# Shaping a minibinder against a Leptospiraceae thioesterase superfamily protein

The starting design was an 86-residue minibinder that lay with its first strand paired against a strand of the target, a thioesterase superfamily protein from Leptospiraceae. All structures and outcomes here were computed, and no affinity was measured.

Target sequence: MAHKTFEIEKKVRMQHCDPGGVVFTPQYFNLFVEVLEDWFADALRHPFSQLISQDSSGTPAMHIEARFHAPSKLGDTLAFRLHLERLRSSTALIHISARCASERRCSMKFLYGFSRLGSFGLTPWPDELRERMAEFLKE

Starting binder: DDDDDDIRKKIIIDFFDDEGRSSPAALSLPLLLLLLFKVFIGRPSPPDDDDAPVRIRIRVRKGGEVTTYIFSFPPSFLPLLSFFFF

Predicted structure:
């Protein structure tokens, strides 16, 4: 079973770091959410701006698990890899890892749902979006 | 994952309602960062208000020890908590 992996690099910048130049743990969430946004825009062809402005929709996070293996420093280039662990009618479990020079730094799993803005509860992924997401599904 | 033993810390964030069920209500990224900031500055929250309709649990596991923080939001926050994770 072949599946795609979304790959992107991001540099650790001053805004991510404590005064000693080491990534402050909460700031990893900024980096990982940027990867999610980039995946929607570049791979799914459905940027967050379109979800909000045209589709009145969003992706609530229902559960996040973050694992921290080793510190990252100012100036590091983090190589991110994203795939789906699970895809259901209204939810997706997304796995993202970050490495620097082959060393594992941080990984996160996001349980995202799909819903309309202003309502409480999930709705099914639109068919076209689901089809593109499924290409990244690890069986 | 086979590499859980190689981690320095693990953070688990759960969203649940007043009956302990998983909730689809989401945090905005700025609010999540604010809560994580409070956790990592070392200022624990007061005990949870069981009347709150939405709660966020953050569990931090480091060195075999687990610290649990619970943040509760009044019903007036429900529309804001339905804002999506962007």
């Amino acid at each position: 079973m072949a599946h795609k992996t979304f790959e992107i690099e991001k540099k650790v910048r001053m805004q991510h770091c404590d005064p000693g130049g080491v990534v402050f743990t909460p700031q990893y969430f900024n980096l990982f959410v940027e990867v999610l946004e980039d995946w929607f825009a570049d791979a799914l062809r459905h940027p967050f701006s379109q979800l909000i402005s045209q589709d009145s929709s969003g992706t609530p996070a229902m559960h996040i698990e973050a694992r921290f293996h080793a510190p990252s420093k100012l100036g590091d280039t983090l190589a991110f890899r994203l795939h789906l662990e699970r895809l259901r009618s209204s939810t997706a479990l997304i796995h993202i890892s970050a490495r620097c020079a082959s060393e594992r730094r941080c990984s996160m799993k996001f349980l995202y749902g799909f819903s309309r803005l202003g309502s409480f509860g999930l709705t099914p992924w639109p068919d076209e979006l689901r089809e593109r997401m499924a290409e990244f599904l690890k069986e | 994952d086979d590499d859980d033993d190689d981690i320095r810390k693990k953070i688990i964030i759960d969203f649940f309602d007043d009956e302990g069920r998983s909730s689809p209500a989401a945090l905005s990224l700025p609010l999540l960062l604010l809560l994580l900031f409070k956790v990592f500055i070392g200022r624990p929250s007061p005990p949870d208000d069981d009347d709150a309709p939405v709660r966020i649990r953050i569990r931090v596991r480091k060195g075999g020890e687990v610290t649990t923080y619970i943040f509760s939001f009044p019903p007036s926050f429900l529309p804001l908590l339905s804002f999506f994770f962007f």

Binder residues Arg8, Lys9, Ile11 and Ile13 made backbone hydrogen bonds with the target's Phe68, Ala66 and Ile64. The binder's first helix rested on the target's surface from Phe24 to Val33, while phenylalanines in its tail reached a largely hydrophobic region that included target Phe48, Pro60 and Tyr112.

## Step 1: Phe83 to Tyr

Phenylalanine 83, a loop residue without a steady target contact, was changed to tyrosine. In the prediction, the variant looked neither better nor worse than the starting design, which was retained. The tyrosine found no partner either.

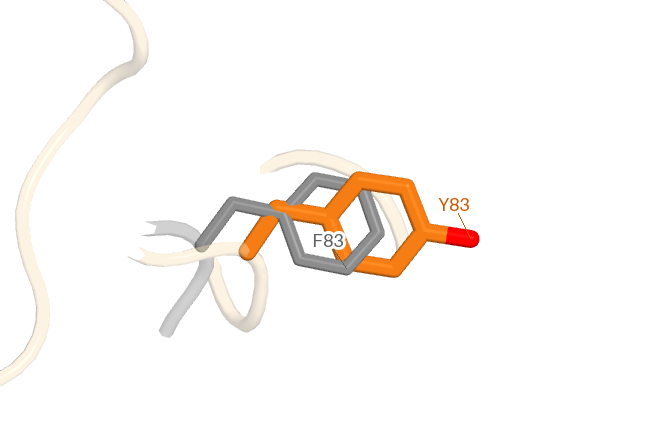
Phenylalanine 83 (gray) to tyrosine (orange), with no target residue (blue in other close-ups) near enough to draw. Dashes in these pictures mark polar contacts in a single prediction; a bond that most other predictions lack is treated as absent in the text.

## Step 2: Asp6 to Ser, Ile12 to Val

Aspartate 6 to serine accompanied isoleucine 12 to valine. The aspartate had grazed target His69, and the isoleucine target His63, Ile64 and Glu65. The predicted effect on binding was neutral, and neither change was kept. Ser6 hydrogen-bonded to target His69, while Val12 remained peripheral.

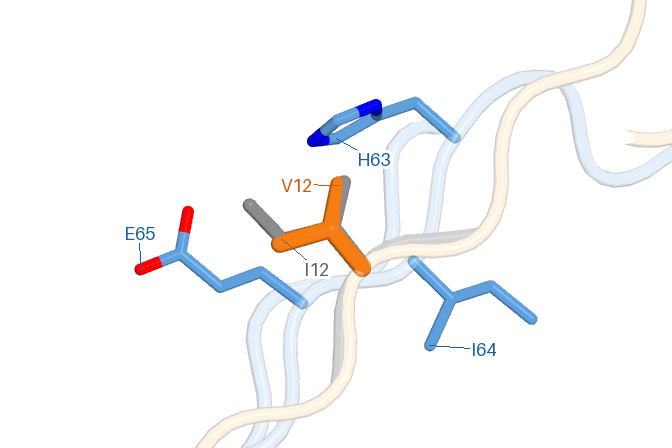
Isoleucine 12 to valine, beside target His63, Ile64 and Glu65.

## Step 3: Leu29 to Arg

Leucine 29, in the helix against target Val33, was changed to arginine. Taken alone, this variant was expected to bind about as tightly as the starting design, and it was set aside. Arginine preserved the contact, probably through its aliphatic stem.

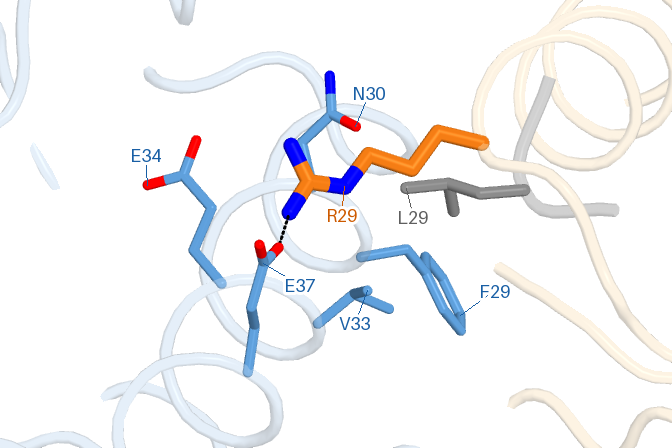
Leucine 29 to arginine, near target Asn30, Val33 and Glu34.

## Step 4: Phe85 to Leu

Phenylalanine 85, nestled among target Val33, Ala61, Ile64 and Tyr112, was changed to leucine. Carrying leucine, the binder formed a modelled interaction that roughly matched the original, so phenylalanine stayed. Leu85 exchanged target Val33 for Phe110 and held the other contacts, suggesting that an aromatic ring was dispensable here.

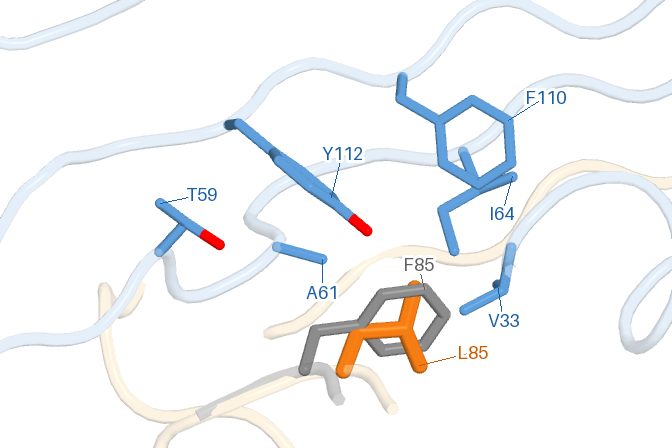
Phenylalanine 85 to leucine, among target Val33, Ile64, Phe110 and Tyr112.

## Step 5: Asp1 to Met

Aspartate 1, which had no lasting target contact, was changed to methionine. Predicted affinity held steady, and the change was dropped. Methionine likewise stayed free of the target.

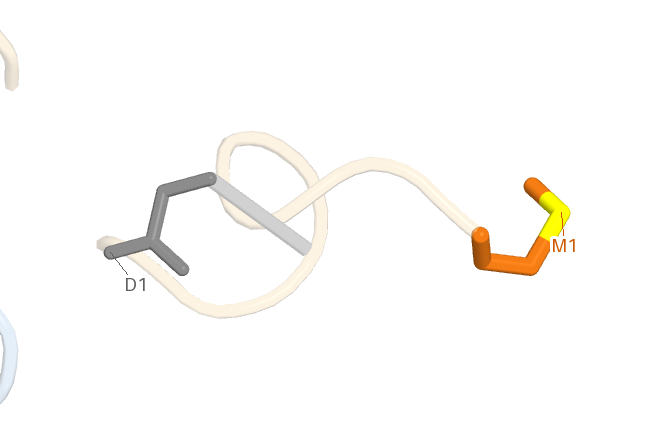
Aspartate 1 to methionine, with no target residue close enough to draw.

## Step 6: Lys10 to Ala

Lysine 10 was changed to alanine. From the strand, the lysine had formed a salt bridge with target Glu65 and lain against the like-charged target Arg67. Relative to the starting design, alanine made a far poorer predicted binder and was rejected. No reliable binding arrangement emerged; losing the salt bridge and the long side chain may have unsettled the strand pairing.

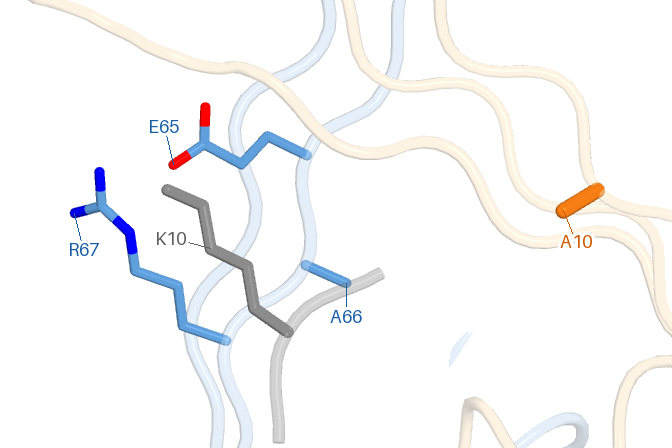
Lysine 10 to alanine, overlaid on the earlier pose beside target Glu65, Ala66 and Arg67.

## Step 7: Phe37 to Glu

Phenylalanine 37, a helix residue touching target Phe24, was changed to glutamate. The variant looked like a better binder in the prediction and became the best design so far. Glu37 still leaned on target Phe24, so the contacts did not explain the gain.

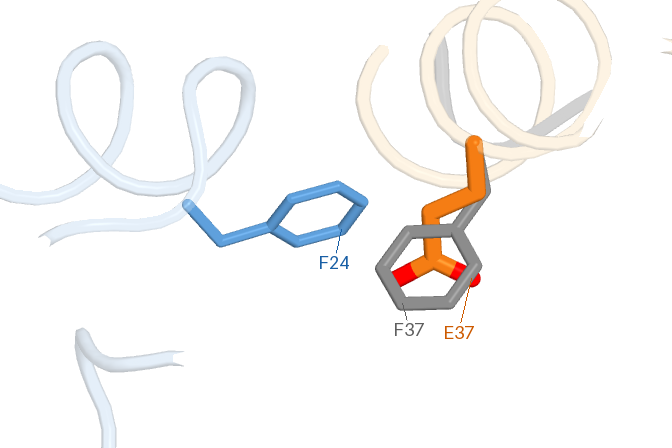
Phenylalanine 37 to glutamate, beside target Phe24.

## Step 8: Asp1 to Ser, Ala26 to Pro

Aspartate 1 to serine was paired with alanine 26 to proline. The aspartate now had a salt bridge to target Arg67, and the alanine rested on target Pro60. The computed effect on binding was neutral, and the pair was left behind. The bridge disappeared and Pro26 only brushed target Pro60 and Ala61, suggesting that neither old contact was essential.

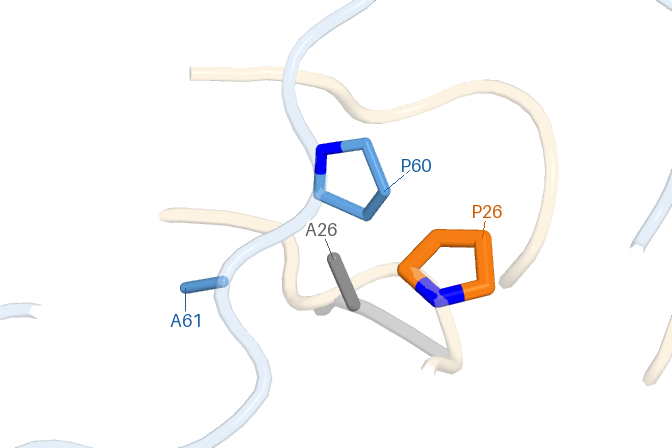
Alanine 26 to proline, near target Pro60 and Ala61.

## Step 9: Asp3 to Leu, Glu37 to Asp, Phe85 to Asn, Phe86 to Met

This step changed aspartate 3 to leucine, glutamate 37 to aspartate, phenylalanine 85 to asparagine and phenylalanine 86 to methionine. Asp3 had skimmed target Arg67 and Arg104, and Phe85 target Gly58 and Thr59. Glu37 had rested on target Phe24, and Phe86 on target Val33, Ile64 and Phe110.

Taken as a whole, the variant was expected to bind far less tightly than the best design so far, and it was discarded. It could not be placed reliably on the target. A less hydrophobic tail may have contributed, but no single change could be blamed.

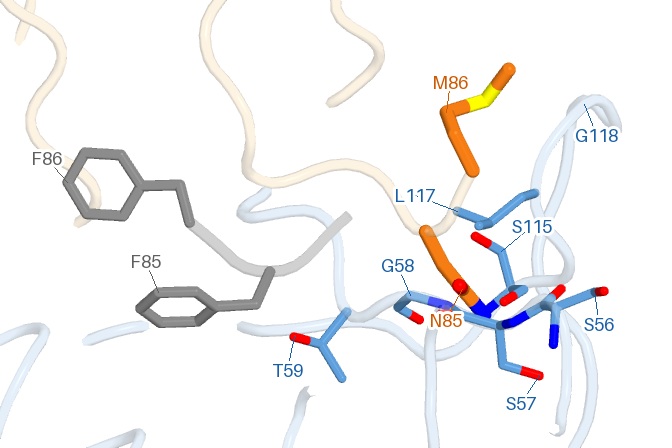
Phenylalanine 85 to asparagine and phenylalanine 86 to methionine, overlaid on the earlier pose near target Gly58, Thr59 and Leu117.

## Step 10: Asp1 to Pro, Leu36 to Ile, Phe40 to Pro, Phe86 to Leu

The changes were aspartate 1 to proline, leucine 36 to isoleucine, phenylalanine 40 to proline and phenylalanine 86 to leucine. Their former target partners were, respectively, Arg67; Pro26 and Phe29; Phe24 through Pro26; and Val33, Ile64 and Phe110.

Carrying these, the binder formed a weaker modelled interaction than the best design so far and went no further. The first three positions lost steady contact, and Leu86 merely grazed target Ile52. Proline may have distorted the helix, though its effect was not isolated.

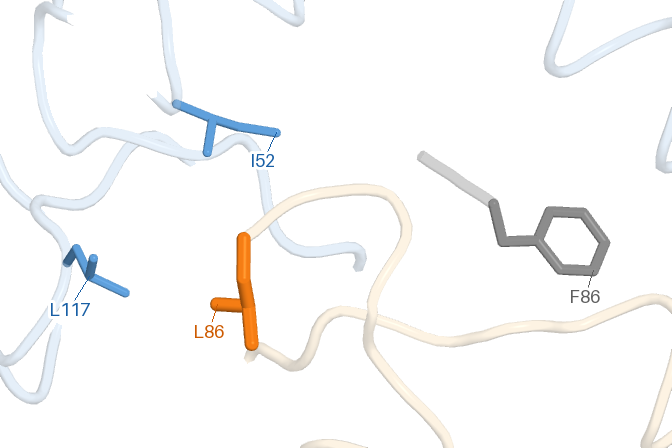
Phenylalanine 86 to leucine, near target Ile52 and Leu117.

## Step 11: Phe15 to Ile, Leu32 to Met

Phenylalanine 15 to isoleucine came with leucine 32 to methionine. The ring had covered target Ala61 and Met62, while the leucine lightly touched target Phe29 and Ile64. With these changes, predicted affinity fell, and both were dropped. The binder sat differently, with Ile15 against target Phe68 and Met32 just reaching target Pro26. The ring may have helped hold the strand in register.

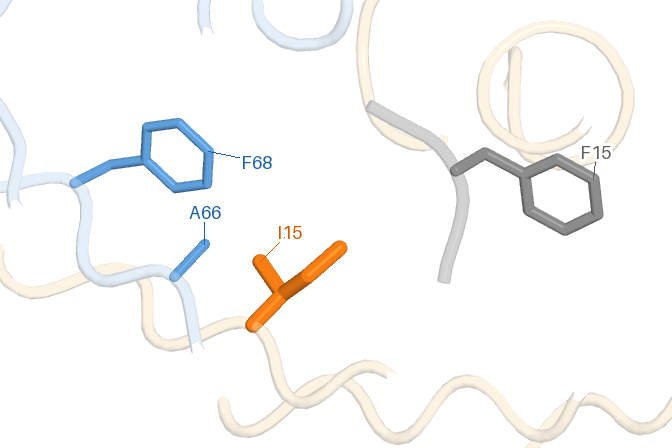
Phenylalanine 15 to isoleucine, near target Ala66 and Phe68.

## Step 12: Phe83 to Tyr

Phenylalanine 83 to tyrosine recurred, the old ring now brushing target Gly58, Ser115, Leu117 and Ser119. Relative to the best design so far, it made an equivalent predicted binder and was not adopted. Tyr83 had no steady partner, so those glancing contacts probably mattered little.

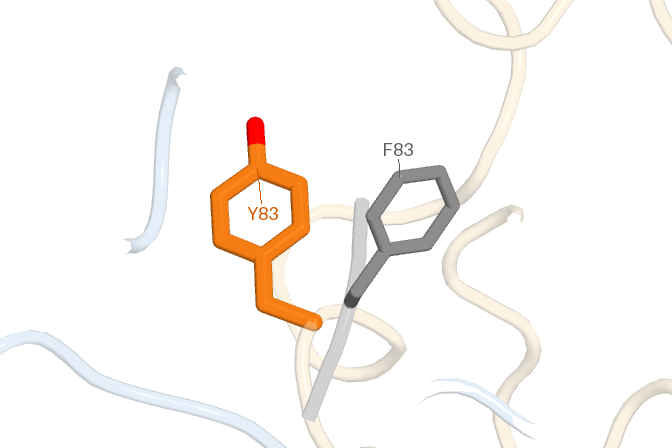
Phenylalanine 83 to tyrosine, with no target residue near enough to show.

## Step 13: Ile7 to Ala, Ser23 to Ile, Leu29 to Arg, Leu33 to Met

This step combined isoleucine 7 to alanine, serine 23 to isoleucine, leucine 29 to arginine and leucine 33 to methionine. Ile7 had touched target Arg67 and His69, and Ser23 had grazed target Met62. In the helix, Leu29 had met target Asn30 and Val33, and Leu33 target Pro26.

The variant looked like a better binder when modelled, and all four changes were carried forward. Ala7 retained target Arg67, Ile23 skimmed target Ala61 and Met62, and Arg29 retained target Val33. Met33 spread across target Pro26, Gln27 and Asn30. Its longer, flexible chain plausibly helped, although the gain belonged to the group.

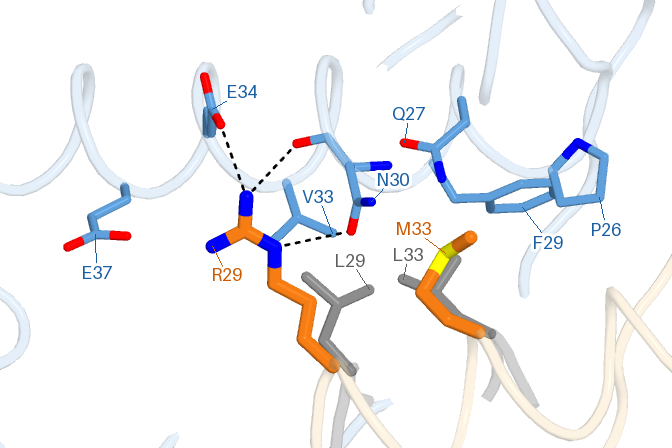
Leucine 29 to arginine and leucine 33 to methionine, facing target Pro26, Gln27, Asn30 and Val33.

## Step 14: Lys9 to Met, Phe40 to Met

Lysine 9 to methionine accompanied phenylalanine 40 to methionine. The lysine had hydrogen-bonded to target Thr25 and lain against target Phe68; the phenylalanine had covered target Phe24, Thr25 and Pro26. The predicted effect on binding was positive, and both changes were kept.

Met9 rested against target Thr25 and Phe68, preserving the backbone bond to the latter, while Met40 kept its predecessor's partners. Uncharged, flexible side chains may have suited this largely nonpolar patch, but their contributions could not be separated.

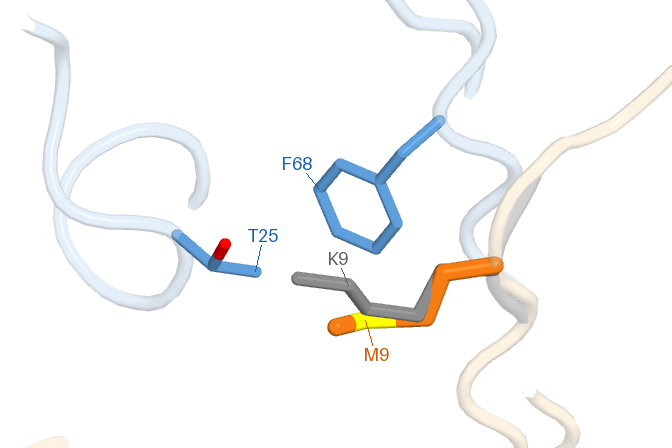
Lysine 9 to methionine, beside target Thr25 and Phe68.

## Step 15: Leu80 to Pro

Leucine 80, a loop residue with no steady target partner, was changed to proline. Taken alone, the variant was expected to bind about as tightly as the best design so far, which stayed in place. Pro80 reached target Gly118 and Ser119 without evident benefit.

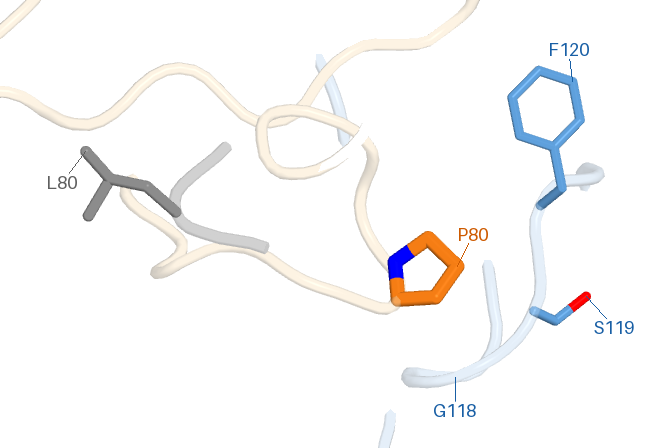
Leucine 80 to proline, near target Gly118, Ser119 and Phe120.

## Step 16: Ala7 to Leu, Ile11 to Lys, Ala25 to Ile, Phe86 to Leu

The changes were alanine 7 to leucine, isoleucine 11 to lysine, alanine 25 to isoleucine and phenylalanine 86 to leucine. Ala7 had touched target Arg67, and Ile11 target Phe68. Ile11 and Ala25 had made backbone bonds to target Ala66 and Ala61, respectively, while Phe86 grazed target Val33, Phe48 and Thr59.

Carrying all four, the binder formed a far weaker predicted interaction than the best design so far and was rejected. No dependable arrangement was found. One possible cause was the charge introduced at a hydrophobic strand position beside target Phe68.

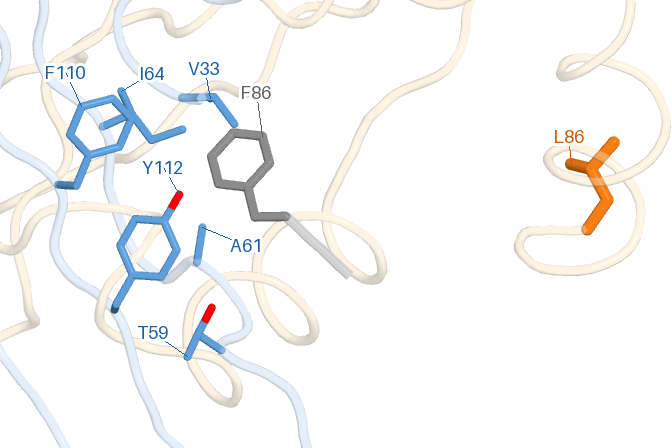
Phenylalanine 86 to leucine, overlaid on the earlier pose near target Val33, Thr59 and Tyr112.

## Step 17: Ala26 to Pro, Ile41 to Thr, Leu80 to Pro, Phe83 to Tyr

This step changed alanine 26 to proline, isoleucine 41 to threonine, leucine 80 to proline and phenylalanine 83 to tyrosine. Ala26 had brushed target Pro60, and the others lacked steady contacts. With these changes, predicted affinity rose above that of the best design so far, and all were kept.

None of the new residues touched the target steadily, although binder Asp2 gained a backbone hydrogen bond to target Arg67 and contact with target His95. The prolines may have stiffened their loops, but the contacts offered no clear explanation.

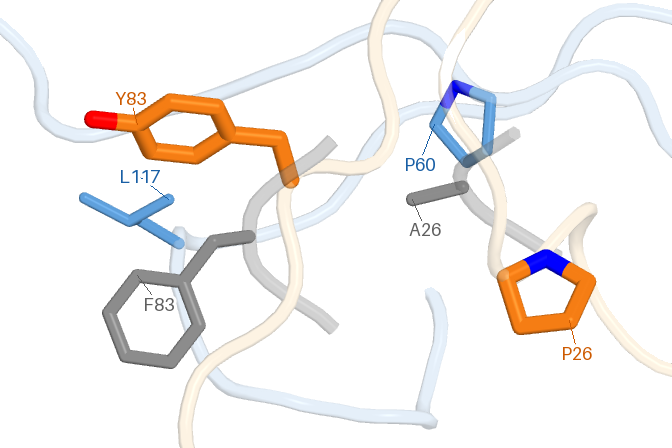
Phenylalanine 83 to tyrosine and alanine 26 to proline, with target Pro60 and Leu117.

## The resulting design and what the target favored

The best design overall combined the changes from steps 7, 13, 14 and 17. It was predicted to bind far better than the start, with a confidently modelled interface.

Final binder: DDDDDDARMKIIIDFFDDEGRSIPAPLSRPLLMLLLEKVMTGRPSPPDDDDAPVRIRIRVRKGGEVTTYIFSFPPSFLPPLSYFFF

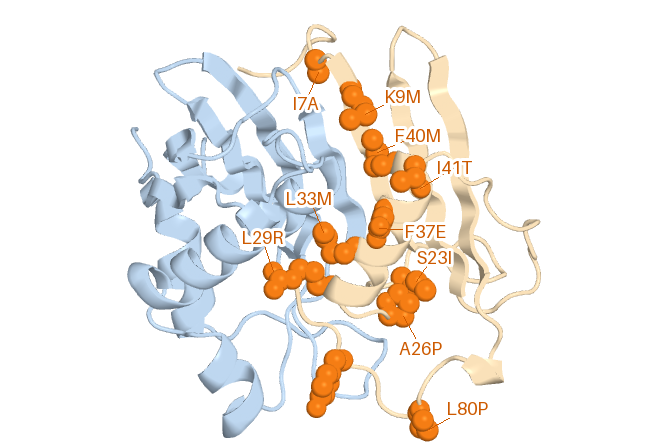
The whole final complex, with the target pale blue, the binder pale orange and side chains that differ from the start as orange spheres.

The predictions favored a binder strand, positions 8 to 15, running along the target from Phe68 to Ala61. It carried methionine at 9, lysine at 10 opposite target Glu65, hydrophobic residues at 11 and 13, and an aromatic ring at 15. In the helix, they favored nonpolar side chains at 33, 36 and 40 around target Pro26, with methionines at 33 and 40 arriving in combined changes. Glutamate was preferred to phenylalanine at 37, and position 29 accepted leucine or arginine.

The clearest thing to avoid was trimming binder Lys10 to alanine. Evidence from grouped changes also cautioned, less directly, against a charge at 11, loss of the ring at 15, proline at 40 and replacing phenylalanines 85 and 86 together. Single changes at binder positions 1, 80 and 83 made little predicted difference.